The target is a TraB/GumN family protein from Alphaproteobacteria.

Target sequence: MKPFKMLAGGIIAATLLVGTASADPTLWHIQDEDSDIYVFGTVHILRPGIEWQTEEVMSAFDAADTVYFEAPVNDPAQASSMQQAVLANAMNPAGVTLSSLVSEETWALIEEFAPQVGFSAAQLESLRPWIATVQLSVGFIVASGYNPESGVEATLWPMANDAGKTLAYFETVQEQIGFFADLPQDVEVRLLEETMAEFEASPDQIDTLVTSWANGDQAAIDAVMNGQMRADAPEVHDVIIVQRNQRWVEEIENILDGSGTVFIAVGSGHLPGEQGVISLLRDRGIEISGP

Starting minibinder sequence: MVDFDPRPRFFVIYFFRDGDDVVMVVKGRNGRQIVFVRDEDGDIEVYVYREDDDDDFDEEAFDELDDDDEEFAEEAYRFSFKDFFAYRLFI

The two are predicted to dock like this:
Amino acid sequence: MKPFKMLAGGIIAATLLVGTASADPTLWHIQDEDSDIYVFGTVHILRPGIEWQTEEVMSAFDAADTVYFEAPVNDPAQASSMQQAVLANAMNPAGVTLSSLVSEETWALIEEFAPQVGFSAAQLESLRPWIATVQLSVGFIVASGYNPESGVEATLWPMANDAGKTLAYFETVQEQIGFFADLPQDVEVRLLEETMAEFEASPDQIDTLVTSWANGDQAAIDAVMNGQMRADAPEVHDVIIVQRNQRWVEEIENILDGSGTVFIAVGSGHLPGEQGVISLLRDRGIEISGP
Amino acid sequence: MVDFDPRPRFFVIYFFRDGDDVVMVVKGRNGRQIVFVRDEDGDIEVYVYREDDDDDFDEEAFDELDDDDEEFAEEAYRFSFKDFFAYRLFI
């Protein structure tokens, strides 16, 4: 009796892991009289062994004349603009320390976590909270076994460029940096504090995201990417997700007024939920195939 | 994406002030470092270092590019932060 119960528990867990091996990331389709728009939710980071380039996704991509990304961050010609935007906005005013801006609890988390990812907490003291968030997040990605240089956009952008497709973007590099760099200081601090709390509370959150994405599970993607930020730091979620989604929906309507085939590749956290791009488009009366 | 290319990739960034200048150090996987210095006028200079046994960048030392580092420096000018914003900025 006892060995069977232990084996059954272990067998059930192993069976569930095997049953989630195939990838079927979600593709939405919007069609009118003379337009086809495909919307593909991405993950910006991946690891080997996830076969996400399904026939459905790649057929839609290949058919597109125009490919939209969030911003031209994979375009080498934009590197100087991004360097300028980051360097202009990275540092606290002289004499202001990161430890003075955050709670004691958050600073303790930073002191514990930073050495695990290659920083001393002291090295972060001159940084504004938003850029410290970025650096600690890269460390978390690497510590989770993921490569921050890999992802869906890192694959699709060169393919679109090499195929001679029109490359279009919802945002400039300056706008993307500005969503963080132009936060009021109290909101910028909240971003860092919430991010560190999430790292501690959910060390597997990147695995959960990538698995949920590979399974096409929109509710799980929304829960991982948006759920806690929406509840605990709604001001951050509003700037980083909700306001951007509202702008993107307006641009997508303009695309529909035109003609041709368009493939849109954006971060998966933007698509599910009541404030996601898909729901916002449906609220405007646009019929969309997909969940 | 699977990384099949052994070329250096950037994975560590830190920043500090040197007087009125903002200094950013980017570390590559192969022990090379790229140092960006933004002066008070907004002009950026780029320097390339080879990481030695200590692995630490001397924050007070800056070298100009040399001929041995020209290929790496060209890659450094294309550094766009895309890999460092992947988790939060582009979600």
């Amino acid at each position: 009796m006892k060995p069977f119960k232990m084996l059954a528990g272990g067998i059930i867990a192993a069976t569930l892991l095997v049953g989630t091996a195939s990838a079927d990331p979600t593709l939405w389709h919007i069609q009118d009289e003379d337009s086809d728009i495909y919307v593909f939710g991405t993950v910006h980071i991946l690891r080997p062994g996830i076969e996400w380039q399904t026939e459905e996704v790649m057929s839609a991509f290949d058919a597109a004349d125009t490919v939209y990304f969030e911003a031209p961050v994979n375009d080498p010609a934009q590197a100087s603009s991004m360097q300028q935007a980051v360097l202009a906005n990275a540092m606290n005013p002289a004499g202001v320390t990161l430890s003075s801006l955050v709670s004691e609890e958050t600073w303790a988390l930073i002191e514990e976590f930073a050495p695990q990812v290659g920083f001393s907490a002291a090295q972060l003291e001159s940084l504004r909270p938003w850029i410290a968030t970025v650096q600690l997040s890269v460390g978390f990605i690497v510590a989770s076994g993921y490569n921050p240089e890999s992802g869906v956009e890192a694959t699709l952008w060169p393919m679109a460029n090499d195929a001679g497709k029109t490359l279009a973007y919802f945002e400039t590099v300056q706008e993307q940096i500005g969503f963080f760099a132009d936060l009021p200081q109290d909101v910028e601090v909240r971003l860092l504090e919430e991010t560190m709390a999430e790292f501690e509370a959910s060390p597997d959150q990147i695995d959960t995201l990538v698995t949920s994405w590979a399974n096409g599970d929109q509710a799980a993607i929304d829960a991982v990417m948006n759920g806690q930020m929406r509840a605990d730091a709604p001001e951050v979620h509003d700037v980083i997700i909700v306001q951007r989604n509202q702008r993107w929906v307006e641009e997508i309507e303009n695309i529909l007024d035109g003609s041709g085939t368009v493939f849109i590749a954006v971060g998966s956290g933007h698509l599910p939920g009541e404030q996601g791009v898909i729901s916002l488009l449906r609220d405007r009366g646009i019929e969309i195939s997909g969940p | 994406m699977v990384d099949f290319d052994p070329r250096p990739r950037f994975f560590v960034i830190y920043f500090f002030r040197d007087g009125d200048d903002v200094v950013m150090v980017v570390k590559g996987r192969n022990g090379r470092q790229i140092v960006f210095v933004r002066d008070e006028d907004g002009d950026i200079e780029v320097y390339v270092y080879r990481e030695d046994d200590d692995d630490d960048f001397d924050e007070e030392a800056f070298d100009e590019l040399d001929d041995d580092d020209e290929e790496f420096a060209e890659e450094a000018y294309r550094f766009s932060f895309k890999d460092f914003f992947a988790y939060r900025l582009f979600i």

All structures and binding outcomes described here were computed, and none was measured.

## Candidate 1

Y14V + F15I + I44L ranked worse than the starting design, which remained the reference. All three changes lay in strands. Binder Phe15 had filled a largely hydrophobic patch including target Leu87, Met91, Leu127 and Ile131, while Ile44 lay against target Gln83, Gln84 and Leu87, and Tyr14 made only slight contact. Isoleucine may cover that patch less well than a broad ring, but the candidate could not be placed reliably.

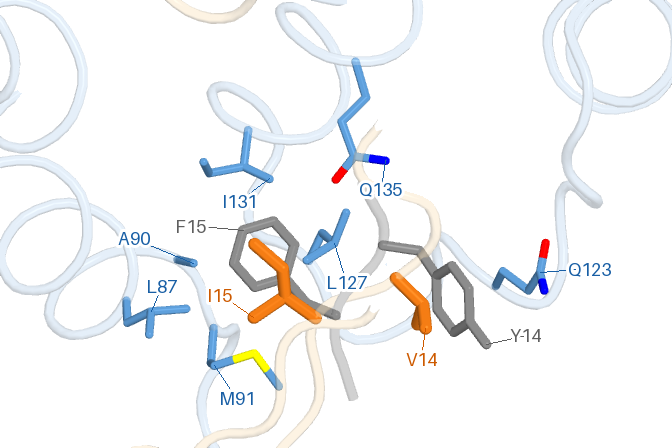
F15I and Y14V near target Leu87, Met91, Ile131 and Gln135, with old side chains gray, new ones orange and target residues blue. Each close-up shows one of several predicted models, with close polar atoms joined by dashes; the text counts only contacts that most of the models share.

## Candidate 2

R38L + F81M + K82R was predicted to improve binding and became the reference. On the third strand, Leu38 kept arginine's contacts with target Leu87 and Ala88, plausibly suiting these nonpolar partners better. In the binder helix, flexible Met81 took over the ring's contacts with target Met82, Gln83 and Val86, and Arg82 retained target Asn74 but not Val73. The whole binder also shifted, and no single change could be credited.

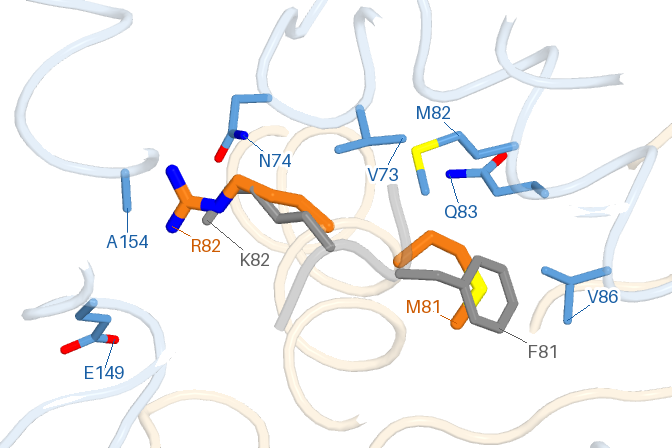
F81M and K82R beside target Val73, Asn74, Met82, Gln83 and Val86.

## Candidate 3

The calculation disfavored Y14Q. In the new reference, Tyr14 on the first strand rested against target Phe119, whereas glutamine found no lasting partner. Replacing a contact between aromatic rings with an unpaired polar side chain probably explained the loss.

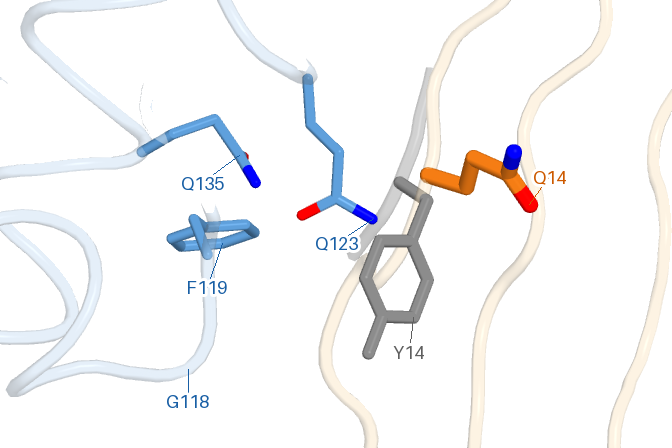
Y14Q near target Gly118, Phe119, Gln123 and Gln135.

## Candidate 4

F79R + F84L + F90Q came out far behind in the prediction. In the binder helix, Phe79 had contacted target Pro76, and Phe84 target Ile131 and Val134. Phe90, in the C-terminal tail, had only grazed the target. Removing three rings may have cost too much hydrophobic surface, although no dependable arrangement of the new complex emerged.

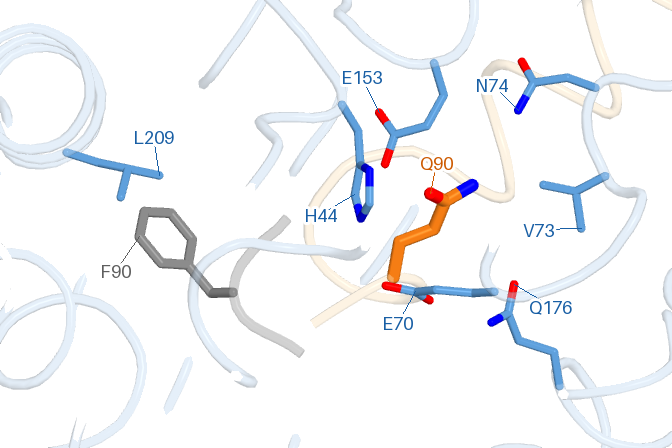
F90Q laid onto the reference pose, near target His44, Glu70, Gln176 and Leu209.

## Candidate 5

By the model, V22T + Y87S + F90L was much less likely to bind. Tyr87, at the end of the binder helix, had spanned target Ile45, Val138, Ile141, Val142 and Pro148; the small serine reached only Ser137 and Val138. Thr22 on the second strand still met target Met91, and Leu90 gained firmer contacts with target Ile141, Phe199 and Ile206. The missing tyrosine was thus the likeliest cause, though it was not isolated.

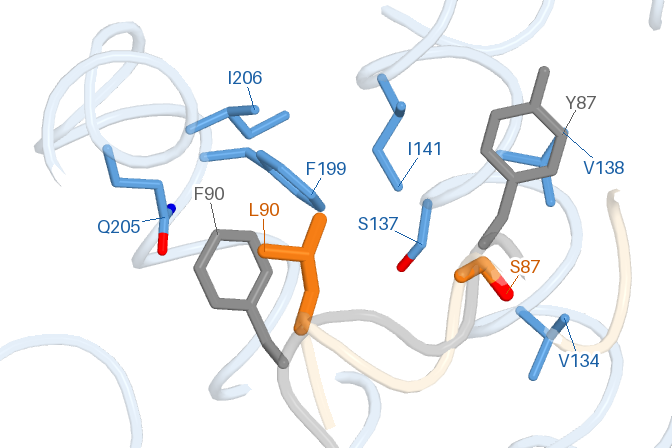
F90L and Y87S among target Ser137, Val138, Ile141, Phe199 and Ile206.

## Candidate 6

F16D + R88H + I91L ranked far worse. In the tail, Arg88 had formed a salt bridge with target Glu70, hydrogen-bonded to Gln176 and leaned on Phe180. Histidine, shorter and mostly neutral, kept only the last contact. Binder Leu91 lost isoleucine's packing against target Phe180 and Ile240, while strand position 16 stayed peripheral. The damage therefore probably arose in the tail.

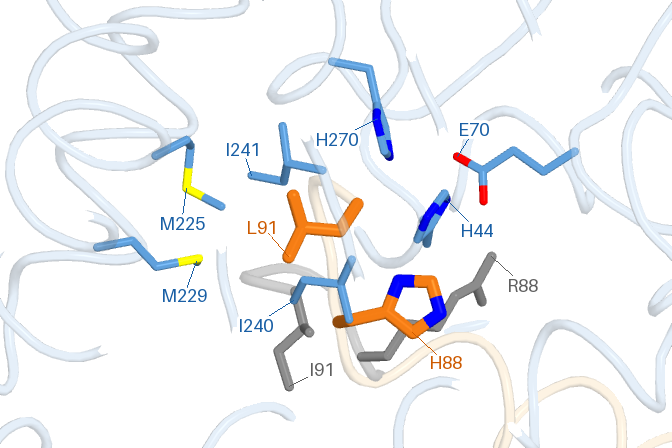
I91L and R88H near target His44, Glu70, Met225 and Ile240, with the old binder laid onto the new pose.

## Candidate 7

R9K + I13M + Y87S was predicted to impair binding severely. Lys9, in the N-terminal loop, kept a backbone hydrogen bond to target Glu149 but lost the salt bridge, and strand position 13 lost its backbone hydrogen bond to target Gln135. Ser87 touched only target Ser137. Both candidates carrying Y87S had now fallen far behind, which suggested a need for a large side chain there, although each had other changes.

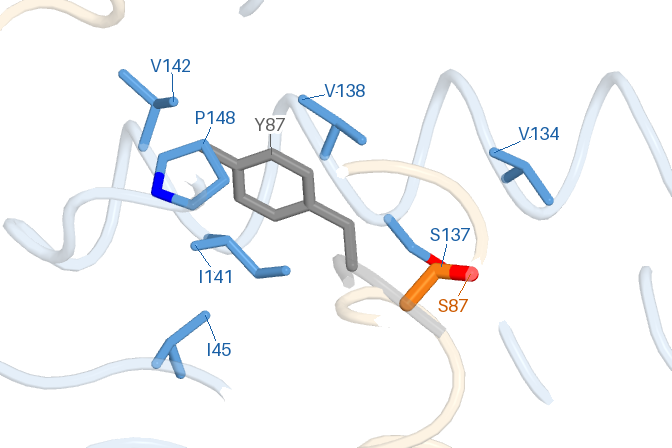
Y87S beside target Ile45, Ser137, Val138, Ile141, Val142 and Pro148.

## Candidate 8

R88F was strongly disfavored by the calculation. Phenylalanine packed against target Val134 and Phe180 but could not reproduce arginine's bonds to Glu70 and Gln176, and new contacts elsewhere in the tail did not compensate. Together with R88H, this single change suggested that a ring was a poor substitute for arginine's reach, charge and hydrogen bonding.

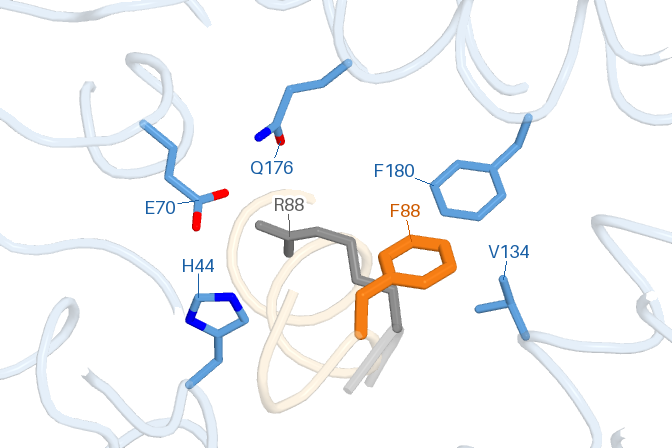
R88F among target His44, Glu70, Val134, Gln176 and Phe180.

## Candidate 9

Y77M + F79Y came out ahead in the prediction, and both helix changes were carried forward. Tyr77 had engaged only target Gln83, partly through a backbone hydrogen bond; Met77 lacked that bond but lay along Ala79, Ser80 and Gln83. Binder Tyr79 gave up the contact with target Pro76. Methionine's wider fit may have helped, as may a new backbone hydrogen bond from binder Val12 to target Gln135, but neither change was tested alone.

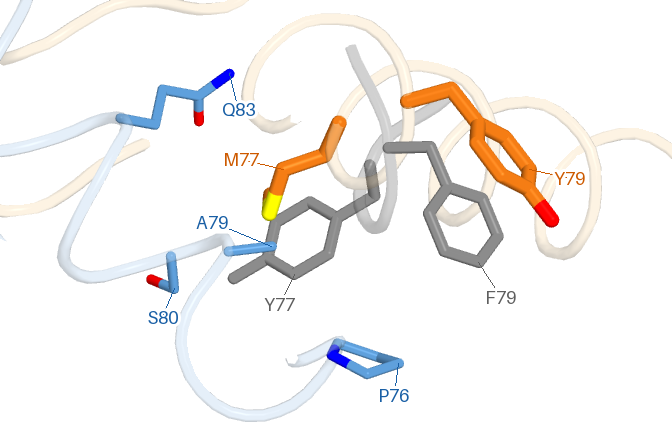
Y77M and F79Y near target Pro76, Ala79, Ser80 and Gln83.

## Candidate 10

R78I ranked better and became the reference. At this helix position arginine had touched target Pro76, whereas isoleucine contacted both Pro76 and Ala79. A compact hydrophobic side chain probably suited this small nonpolar patch better than a long charged one. Binder Phe15 and Ile44 also regained target Met91 and Leu87, respectively.

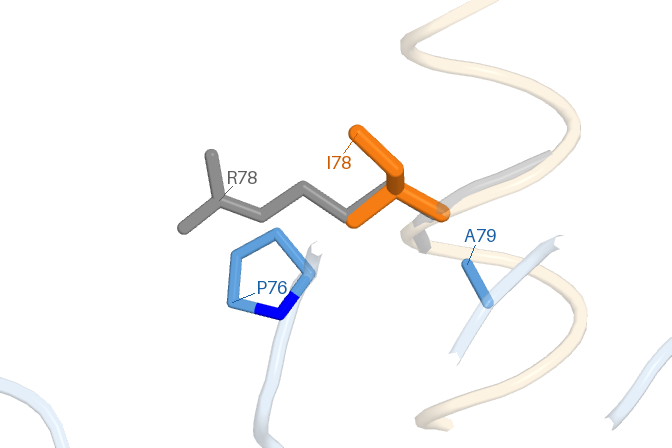
R78I beside target Pro76 and Ala79.

## Candidate 11

L89A left predicted binding about the same and was not kept. Leu89 had packed against target Ile141 and Ile206, while alanine met His44 instead. Its tail neighbor Phe90 picked up target Ile45 and Leu209, so a rearrangement of the tail may have offset the smaller side chain.

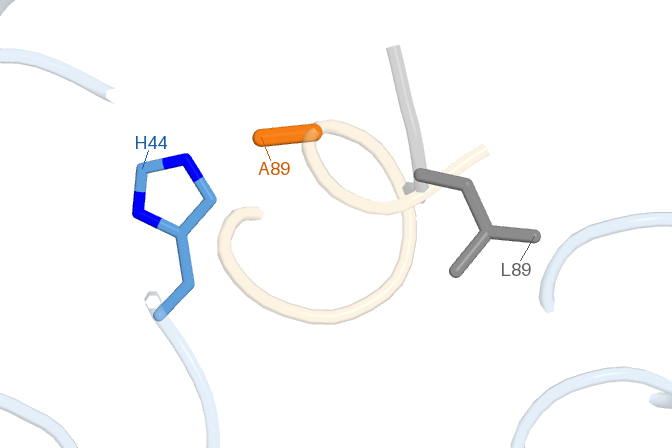
L89A near target His44, with the old binder laid onto the new pose.

## Candidate 12

D83L made the design less likely to bind, by the model. Asp83 in the helix had touched target Pro148, and leucine added Val138 and Val142. However, the binder shifted and exchanged contacts elsewhere, with its Phe4 leaving target Pro48 and its Phe15 leaving Ala90. Extra local packing may have come at the expense of the overall fit.

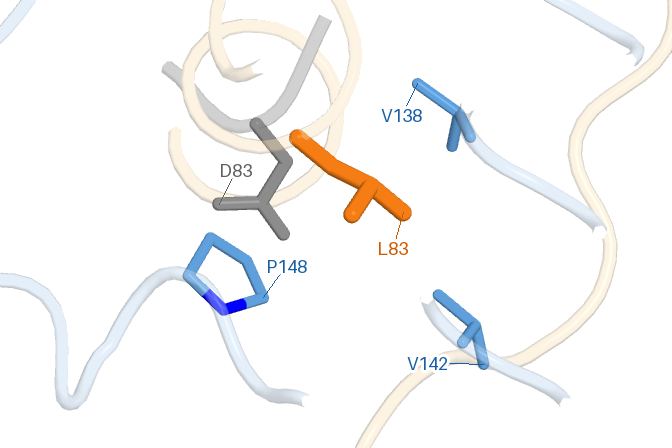
D83L beside target Val138, Val142 and Pro148.

## Candidate 13

R82H was predicted to impair binding. Where arginine had rested against target Asn74, histidine formed a hydrogen bond and also reached Pro148 and Glu149. Yet binder Asp83 now lay near the like charge of target Glu149, and binder Tyr87 lost target Val138 and Ile141. These indirect costs plausibly outweighed the new bond.

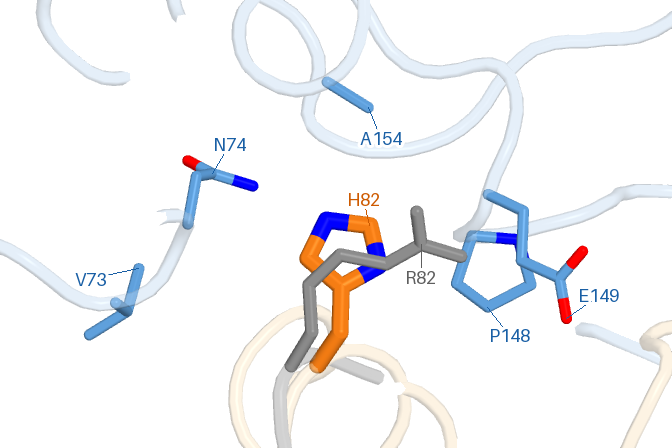
R82H near target Val73, Asn74, Pro148 and Glu149.

## Candidate 14

M77I came out behind in the prediction. Isoleucine kept target Ala79 and Gln83 but missed Ser80. Methionine's longer, unbranched chain may follow the target surface more easily, and a β-branched residue is generally less comfortable in a helix.

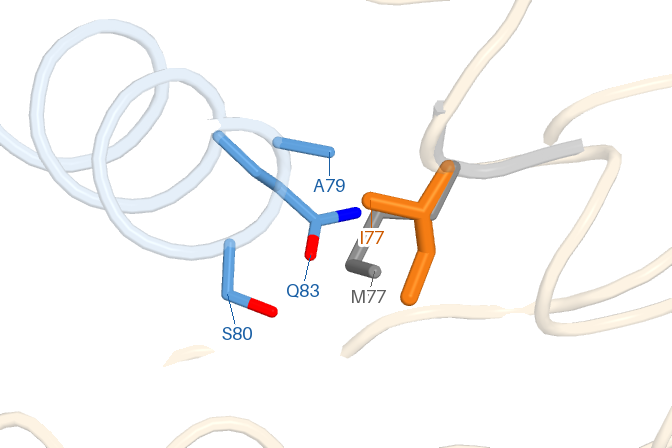
M77I beside target Ala79, Ser80 and Gln83.

## Candidate 15

F16E + F84I ranked worse. Binder Phe84 had nestled among target Val86, Trp130, Ile131 and Val134, of which isoleucine merely brushed the last. Position 16 remained at the edge of the interface. Lost aromatic packing was the more evident explanation, although a cost from the added charge could not be excluded.

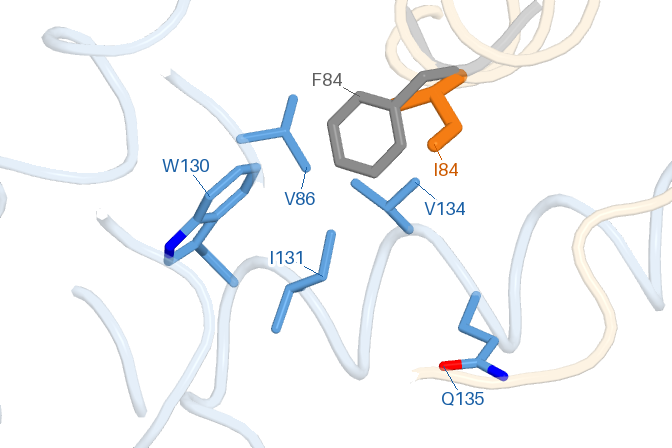
F84I among target Val86, Trp130, Ile131 and Val134.

## Candidate 16

The calculation disfavored D3K + F16E + I44L. Loop position 3 had no stable target contact before or after, and position 16 stayed marginal. On the fourth strand, Leu44 kept target Gln83 and Gln84 but lost Leu87. The different branching may have loosened the fit, though the two charge changes could also have contributed.

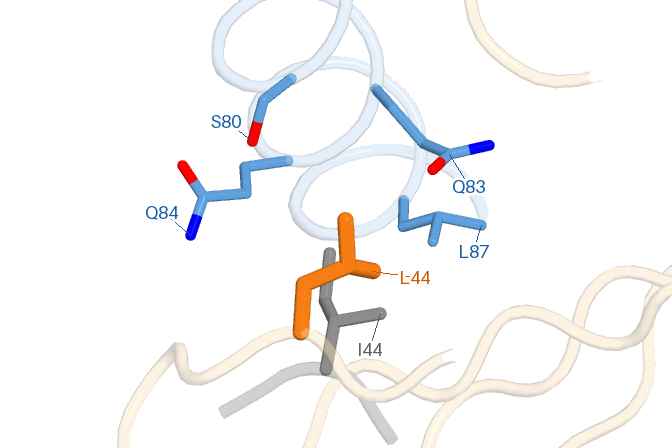
I44L near target Ser80, Gln83, Gln84 and Leu87.

## Candidate 17

I44L + L89A was less likely to bind, by the model. Leu44 again missed target Leu87, and Ala89 gave up target Ile141 and Ile206 for only glancing contacts. Because L89A alone had been roughly neutral, the comparison pointed to I44L, by itself or in combination with the shortened tail side chain.

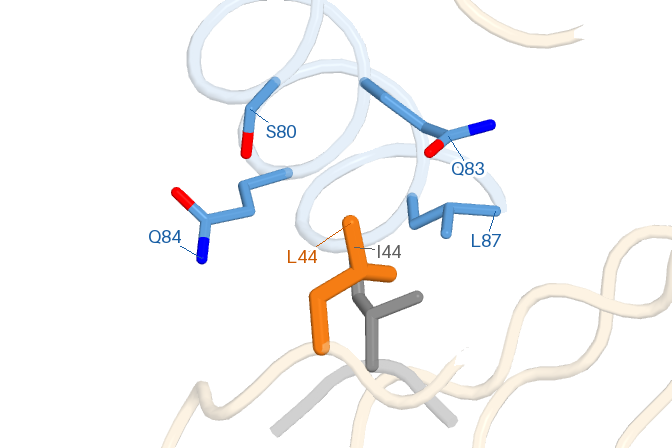
I44L beside target Gln83, Gln84 and Leu87.

## The resulting design

Candidate 10 was the best overall, carrying R38L + Y77M + R78I + F79Y + F81M + K82R. It ranked far better than the starting design, and its interface was predicted with confidence.

Final sequence: MVDFDPRPRFFVIYFFRDGDDVVMVVKGRNGRQIVFVLDEDGDIEVYVYREDDDDDFDEEAFDELDDDDEEFAEEAMIYSMRDFFAYRLFI

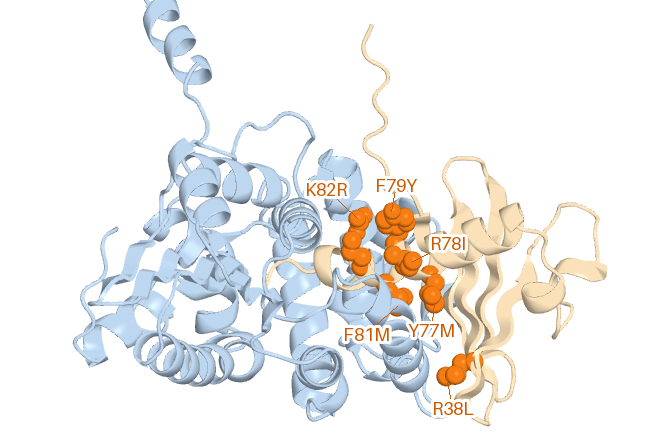
The final complex, with the target pale blue, the binder pale orange and side chains that differ from the start as orange spheres.

The predictions favored nonpolar, non-aromatic side chains facing the target stretch from Pro76 to Ala88: methionine at binder position 77, isoleucine at 44 and 78, and Leu38 and Met81, which were tested only within a group. They also favored retaining the binder's aromatic Tyr14, Phe15, Phe84 and Tyr87. The last three covered hydrophobic surface around target Leu87, Ile131, Val134 and Ile141, although their evidence came from combined changes.

Arginine was preferred at binder positions 82 and 88, even though the final model no longer showed Arg88's salt bridge to target Glu70. Position 89 tolerated alanine. The predictions argued against shrinking the aromatic anchors, replacing either arginine with a ring, or putting leucine at 83, where added local contacts came with a shifted binder and a worse rank.